# Side chains at the interface of a minibinder and kanamycin kinase

The surface this binder covers on kanamycin kinase from Streptosporangiaceae is mostly helical, with a strand and several loops at its edges. It mixes nonpolar side chains with arginines and acidic residues.

Target sequence: MSIEVTYDERLRAVPADREAYAAMVGGLKADLARLDAEGAADPSEVFRLLRRVGFGLVVLGEHGEAVSHLERALLLAGESPAARTAVRINLADAHRHAGDLGRAEPLYLEALAIAPSDMRDFALQHLAKHRIDQNRLDEAESLLRETLELREAKGDPELIASTERALAHCRRHTENPD

Starting binder, 73 residues: MPTRQEVDDFFASVFAYAMENPRAGERFERMYDSNPDLDDPEAAAEFREILGGHLGDNLERQLEIFRRYLESR

Computed backbone of the complex, before any changes:
Amino acid sequence: MSIEVTYDERLRAVPADREAYAAMVGGLKADLARLDAEGAADPSEVFRLLRRVGFGLVVLGEHGEAVSHLERALLLAGESPAARTAVRINLADAHRHAGDLGRAEPLYLEALAIAPSDMRDFALQHLAKHRIDQNRLDEAESLLRETLELREAKGDPELIASTERALAHCRRHTENPD
Amino acid sequence: MPTRQEVDDFFASVFAYAMENPRAGERFERMYDSNPDLDDPEAAAEFREILGGHLGDNLERQLEIFRRYLESR
Repeated sequence: MSIEVTYDERLRAVPADREAYAAMVGGLKADLARLDAEGAADPSEVFRLLRRVGFGLVVLGEHGEAVSHLERALLLAGESPAARTAVRINLADAHRHAGDLGRAEPLYLEALAIAPSDMRDFALQHLAKHRIDQNRLDEAESLLRETLELREAKGDPELIASTERALAHCRRHTENPD
Repeated sequence: MPTRQEVDDFFASVFAYAMENPRAGERFERMYDSNPDLDDPEAAAEFREILGGHLGDNLERQLEIFRRYLESR
């Protein structure tokens, strides 16, 4: 059963095998429902599942349901800057993918403002994708260049490749507008 | 026993990474669902391979938080 995601021409995660991915997300929703019914569930497990379900629902295009789960996750994040950063990025993605760029913008900016140093590259890259959707390509490229510098310093080839793909997309848009 | 904040910070960091590297994310979740024991050197090595590039200098501290969480549940 493949739960792999790929990226479309707008740099959005989409399932490689939608049926398999939906079954996996359905299993996670059942796990979450079981924990909710127990009433004394480990709050870290509830937080983990809410985030997984929320992300999976964004991948499936179920944006309203994703927002609901991710808003619960944000309440559980408490005062943790790392948790609040991650959930805000994911929630912003849900709104952006739904076309609600107005709801997404403050969440991306808030995530970047509080991001721990080891998460700054994630906050920058997702904000850059938002700028691309807004057709603000110069801003997007500037954010992605900073992202690439941070990821090159980390030395993770998959993250570097992700940012290089985003830069290439941004530059193709600039060279071939509208 | 780690604090809830330490555990939630760990998972938040992993899930941020998974948003950009879904293959690493899938691999992490498969290992997590196997009920791993991080006192087992092979399990520990697998998580180091999955998370090492992302966590960098914080790798061993974060794995210790994760190990203690797994022990406590």

The binder's first helix lies across the target from Pro43 and Ser44, past Phe47, Arg51 and Phe122, to Leu159. Its other helices add scattered contacts. Each candidate carries substitutions in the binder and is compared with the current lead, initially the starting design. All structures and binding outcomes here are computational predictions, not measurements, and only experiments could confirm them.

## Q5S and G53S

The binder's Gln5, in helix 1, rests against target Ser80, while Gly53, in helix 3, only grazes target Asp156. With serine at both positions, expected binding is about the same, and the lead is unchanged. Ser53 hydrogen bonds to Asp156, but Ser5 nearly loses touch with Ser80. A gain and a loss may cancel, or neither may matter much.

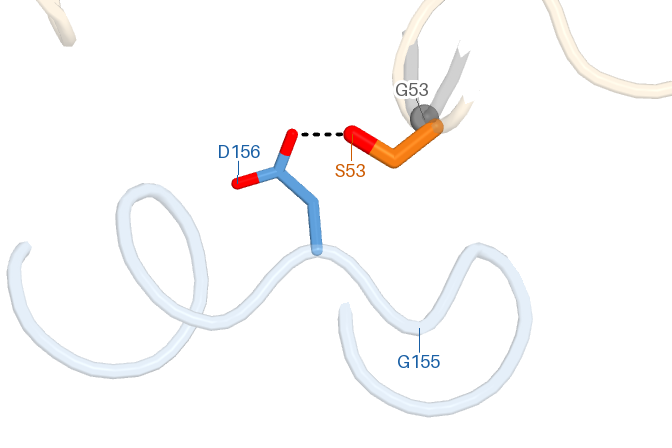
G53S beside target Gly155 and Asp156, with the old side chain in gray, the new one in orange and the target's residues in blue. Here and below, any dashes link polar atoms that lie close in one sampled model; the description keeps to bonds found in a majority of the models.

## A16L

Ala16, in the binder's first helix, touches target Phe122. The leucine candidate is expected to be a stronger binder and becomes the current lead. Leu16 keeps that contact and also reaches the target's Ala86, Ile89 and Met119. It probably fills a hydrophobic hollow that alanine's methyl group leaves largely empty.

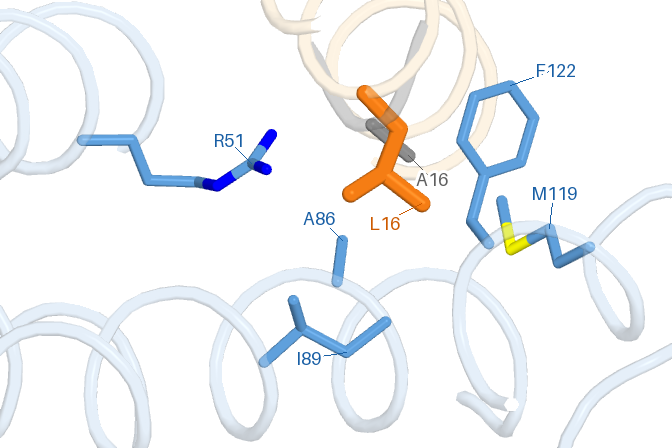
A16L with target Arg51, Ala86, Ile89, Met119 and Phe122.

## A12D

One helical turn earlier, the binder's Ala12 lightly brushes target Phe47, Arg51, Ala82, Ala83, Ala86 and Met119. Aspartate here is expected to make a much weaker binder and is discarded. Asp12 does form a salt bridge with Arg51 and a hydrogen bond to the Ala83 backbone, but it also presses against Phe47, Ala83 and Ala86. Crowding a carboxylate into this largely nonpolar space likely costs more than those bonds repay.

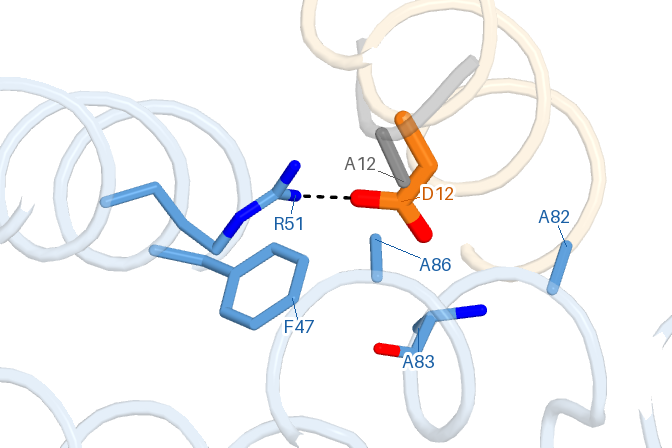
A12D with target Phe47, Arg51, Ala82, Ala83 and Ala86.

## R4Q

Near the start of helix 1, the binder's Arg4 lies against target Pro43 and hydrogen bonds to the backbone of Leu76. Glutamine leaves expected binding essentially unchanged, so the lead keeps arginine. Gln4 retains the Pro43 contact without the hydrogen bond, suggesting that this peripheral bond contributes little.

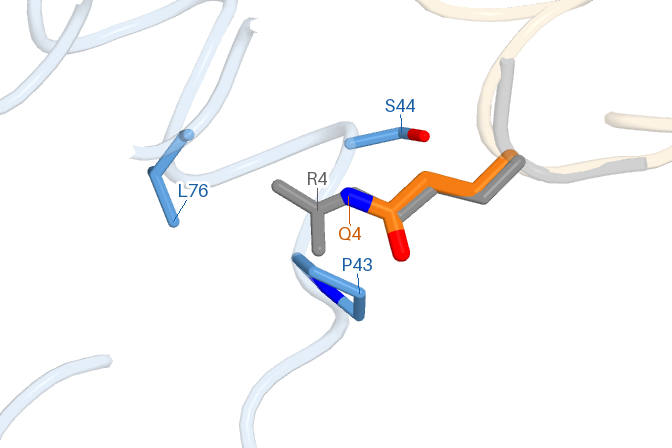
R4Q with target Pro43, Ser44 and Leu76.

## Y69F

Tyr69, in the binder's fourth helix, hydrogen bonds to target Asp42 and sits against Asp42 and Ser44. The phenylalanine candidate is expected to be a weaker binder and is set aside. Lacking the hydroxyl, Phe69 only skims target Asp42 and Glu45, and the binder's Tyr32 loses its packing against Glu45. A wholly nonpolar ring may suit this acidic edge poorly.

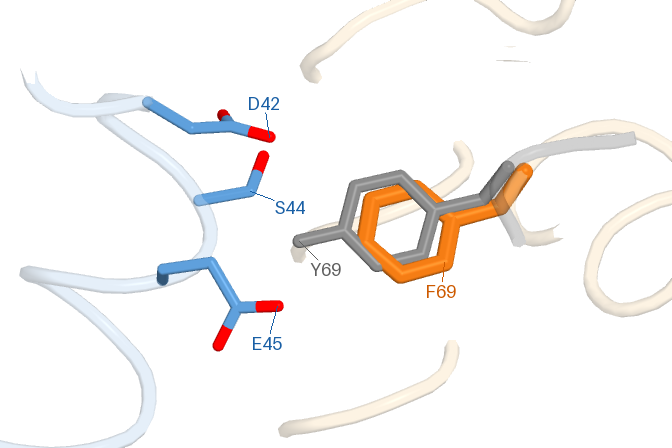
Y69F with target Asp42, Ser44 and Glu45.

## Y17L

The binder's Tyr17, late in helix 1, hydrogen bonds to target Asp156 and contacts both it and Leu159. With leucine, the candidate is expected to bind about as well as the current lead, which stays. Leu17 keeps only the Leu159 contact. The bond to Asp156 may be dispensable, or new contacts elsewhere, such as binder Met19 with target Ile89, may compensate.

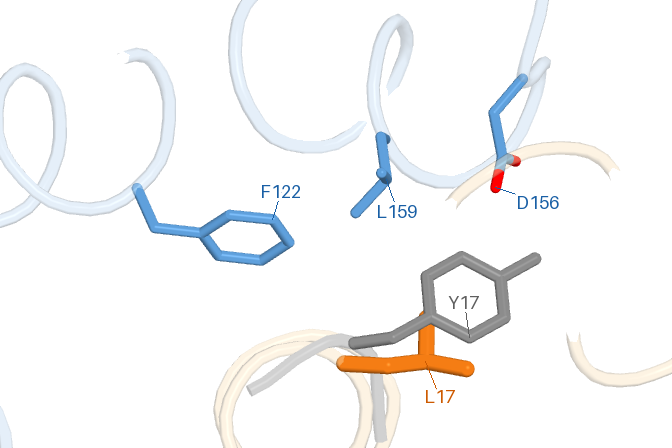
Y17L with target Phe122, Asp156 and Leu159.

## Y69I

Isoleucine now replaces the binder's Tyr69, the neighbor of target Asp42 and Ser44. Expected binding hardly changes, and tyrosine is retained. Ile69 makes no lasting contact with the target, so loss of the Asp42 hydrogen bond cannot by itself account for the phenylalanine result. The contacts do not explain why the two replacements differ.

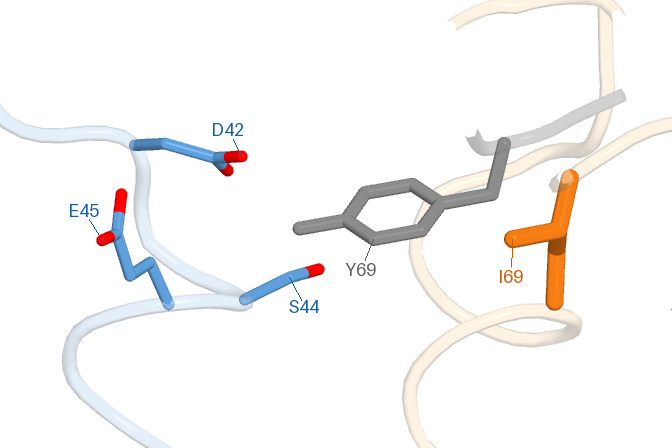
Y69I with target Asp42, Ser44 and Glu45.

## D8I

Asp8, in the binder's first helix, hydrogen bonds to target Ser44 and lies against Ser44 and Phe47. Isoleucine is expected to give a stronger binder, and this candidate, carrying Ile8 and Leu16, becomes the current lead. Ile8 touches the same residues without the hydrogen bond, and the binder's Phe11 now meets them too. A hydrocarbon side chain is probably a better partner for the Phe47 ring than a carboxylate that must shed water.

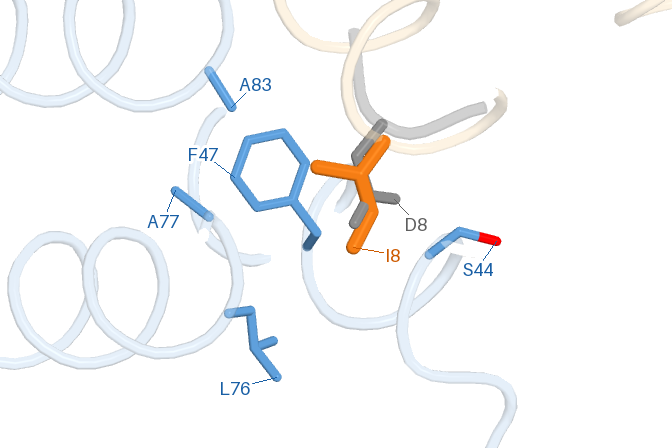
D8I with target Ser44, Phe47, Leu76, Ala77 and Ala83.

## I8V and L16R

The binder's Ile8 covers target Ser44 and Phe47, and Leu16 sits among Ala86, Ile89, Met119 and Phe122. Changed together to valine and arginine, they are expected to yield a weaker binder, so neither change is kept. Val8 preserves its predecessor's contacts and adds target Ala77. Arg16 loses Ala86 and Ile89 and brings its positive charge near target Lys154. Arginine is the likelier cause, although the pairing prevents a firm assignment.

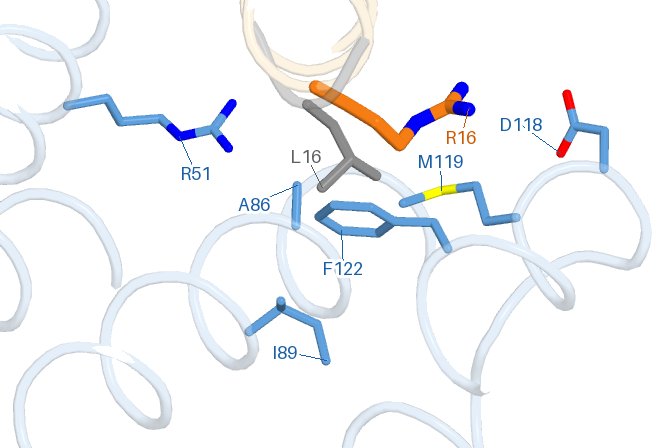
L16R with target Arg51, Ala86, Ile89, Asp118, Met119 and Phe122.

## L16P

Proline alone replaces the binder's Leu16 in the hollow between target Ala86, Ile89, Met119 and Phe122. A much weaker binder is expected, and leucine stays. Pro16 reaches only Phe122, while hydrogen bonds from the binder's Ala12 backbone to target Arg51 and from Glu20 to target Gln125 disappear. Proline has no backbone amide hydrogen to donate, so it probably distorts the helix as well as underfilling the hollow.

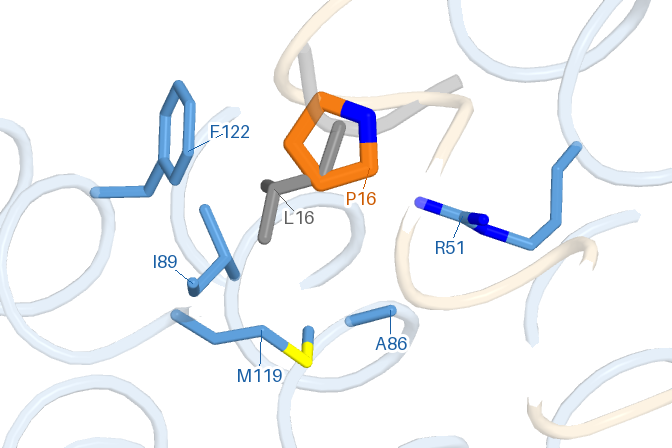
L16P with target Arg51, Ala86, Ile89, Met119 and Phe122.

## V7G and A12L

The binder's Val7 touches target Ser44. Ala12 now rests on target Phe47 and Ala83, its backbone hydrogen bonded to Arg51. This candidate is expected to be a far weaker binder and is dropped. Gly7 has no stable contact, and Leu12 spreads onto Arg51 and Ala86 while the binder's Phe11 leaves Ser44 and Phe47. Leucine may wedge the helix away from the target, and glycine may destabilize that helix, but their effects cannot be separated.

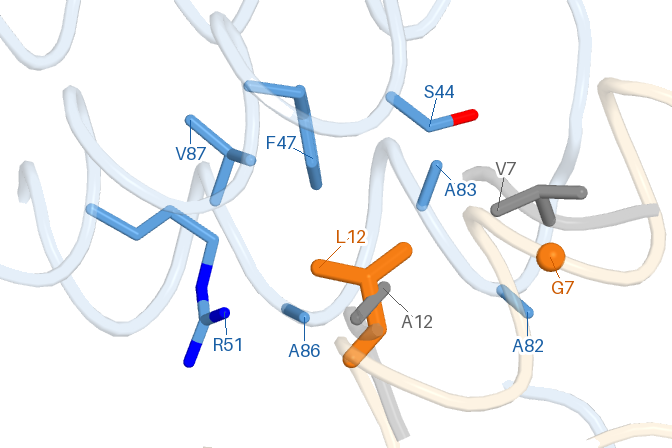
A12L and V7G with target Ser44, Phe47, Arg51, Ala82, Ala83, Ala86 and Val87.

## L16E and P22E

The binder's Leu16 occupies the hollow by target Ile89 and Phe122, while Pro22, at the start of helix 2, touches target Val5. Glutamate at both positions is expected to make a much weaker binder, and the lead stands. The complex cannot be modelled reliably, so there are no new contacts to interpret. Charge at these nonpolar sites is a plausible cause, with either substitution possibly responsible.

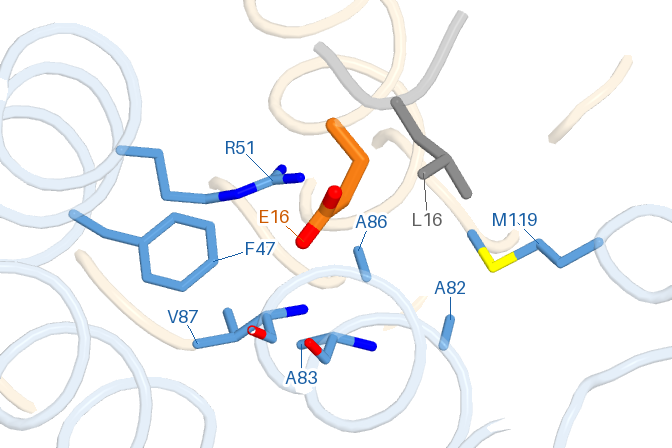
L16E, laid onto the current lead's pose, with target Phe47, Arg51, Ala82, Ala83, Ala86, Val87 and Met119.

## L16D and A24K

Here aspartate replaces the binder's Leu16 in its nonpolar hollow, and lysine replaces Ala24, a helix 2 residue with no regular target contact. The pair is expected to produce a far weaker binder and is not carried forward. Asp16 forms a salt bridge with target Arg51 and touches Ala86 and Phe122, but loses Ile89 and Met119. Lys24 merely grazes target Asp156. The lost hydrophobic packing seems the better explanation, though lysine may contribute.

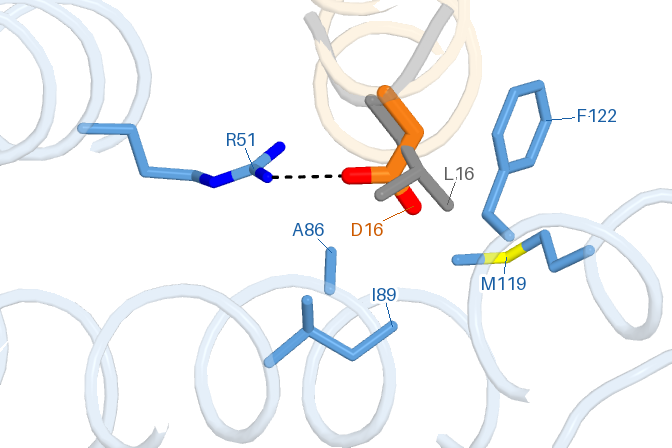
L16D with target Arg51, Ala86, Ile89, Met119 and Phe122.

## A12V and E29W

The binder's Ala12 sits against target Phe47 and Ala83, and Glu29, in helix 2, forms salt bridges with target Arg48 and Arg52. With valine and tryptophan, a much weaker binder is expected, and both are discarded. Val12 adds Ala82 but loses the backbone bond to Arg51, while Trp29 lies against both arginines without balancing their charge. Either change could be responsible. Still, every larger residue tried at position 12 appears in a candidate predicted to be much weaker, suggesting that space there is tight.

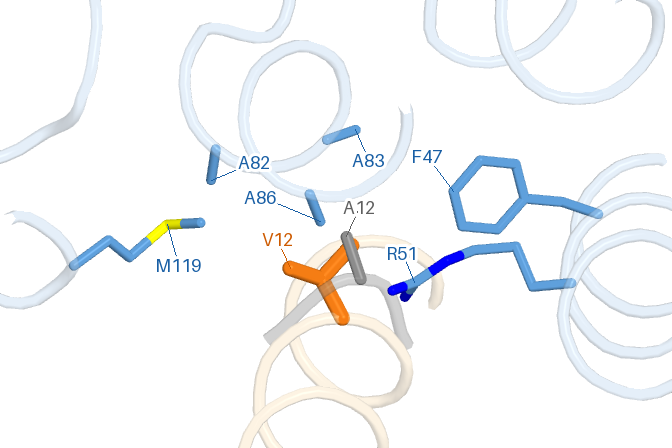
A12V with target Phe47, Arg51, Ala82, Ala83, Ala86 and Met119.

## F15Y and E29N

The binder's Phe15, in helix 1, lies against target Arg51, Arg52 and Phe55, while Glu29 pairs with Arg48 and Arg52. This candidate is expected to be a stronger binder and becomes the current lead. Tyr15 gives up Phe55 but contacts all these arginines, hydrogen bonding to Arg48 and, through its backbone, to Arg51. Asn29 still touches Arg52, without the salt bridges. A ring with a polar tip plausibly suits this arginine cluster, but neither substitution is tested alone, so the credit belongs to the pair.

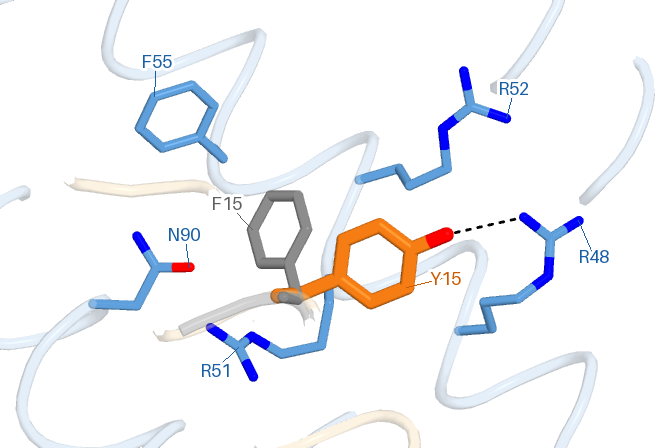
F15Y with target Arg48, Arg51, Arg52, Phe55 and Asn90.

## I8D and L16E

The binder's Ile8 covers target Ser44 and Phe47, and Leu16 contacts Ala86, Ile89, Met119 and Phe122. Making both acidic is expected to give a far weaker binder, so the lead is retained. Asp8 regains the Ser44 hydrogen bond but loses its packing, as the binder's Phe11 does on Ser44 and Phe47. Glu16 forms a salt bridge with target Arg51 and a hydrogen bond to Asn90, but leaves Ala86. Both changes may contribute, with new polar bonds apparently failing to offset charge at nonpolar sites.

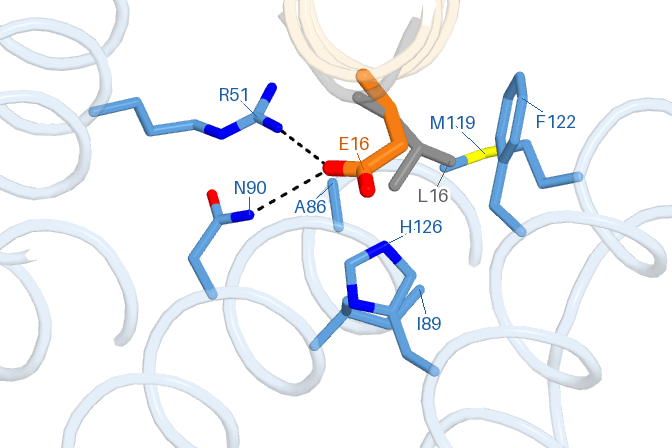
L16E with target Arg51, Ala86, Ile89, Asn90, Met119, Phe122 and His126.

## What this target asks of a binder

The best design carries D8I, F15Y, A16L and E29N. It is expected to be a much stronger binder than the starting design, and its interface is modelled with confidence.

Its sequence: MPTRQEVIDFFASVYLYAMENPRAGERFNRMYDSNPDLDDPEAAAEFREILGGHLGDNLERQLEIFRRYLESR

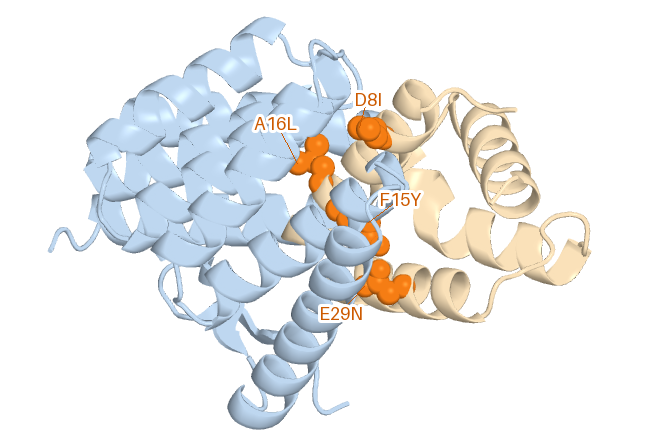
The whole final complex, with the target in pale blue, the binder in pale orange and side chains that differ from the start as orange spheres.

The predictions favor an intact first helix with hydrophobic side chains at two sites: isoleucine at position 8 against target Phe47, and leucine at 16 among Ala86, Ile89, Met119 and Phe122. Between them, position 12 does best as alanine. Beside the target's arginine cluster, they favor Tyr15 together with Asn29.

The binder's Phe11 and Met19 add nonpolar packing, and Glu20 bonds to target Gln125, His126, Arg151 and Ser162, though none of these positions is varied. Positions 4 and 17 appear more tolerant, while 69 accepts isoleucine better than phenylalanine.

The predictions argue against proline at 16, extra bulk at 12 and charge at 8, 12 or 16, even when that charge gains a salt bridge with target Arg51.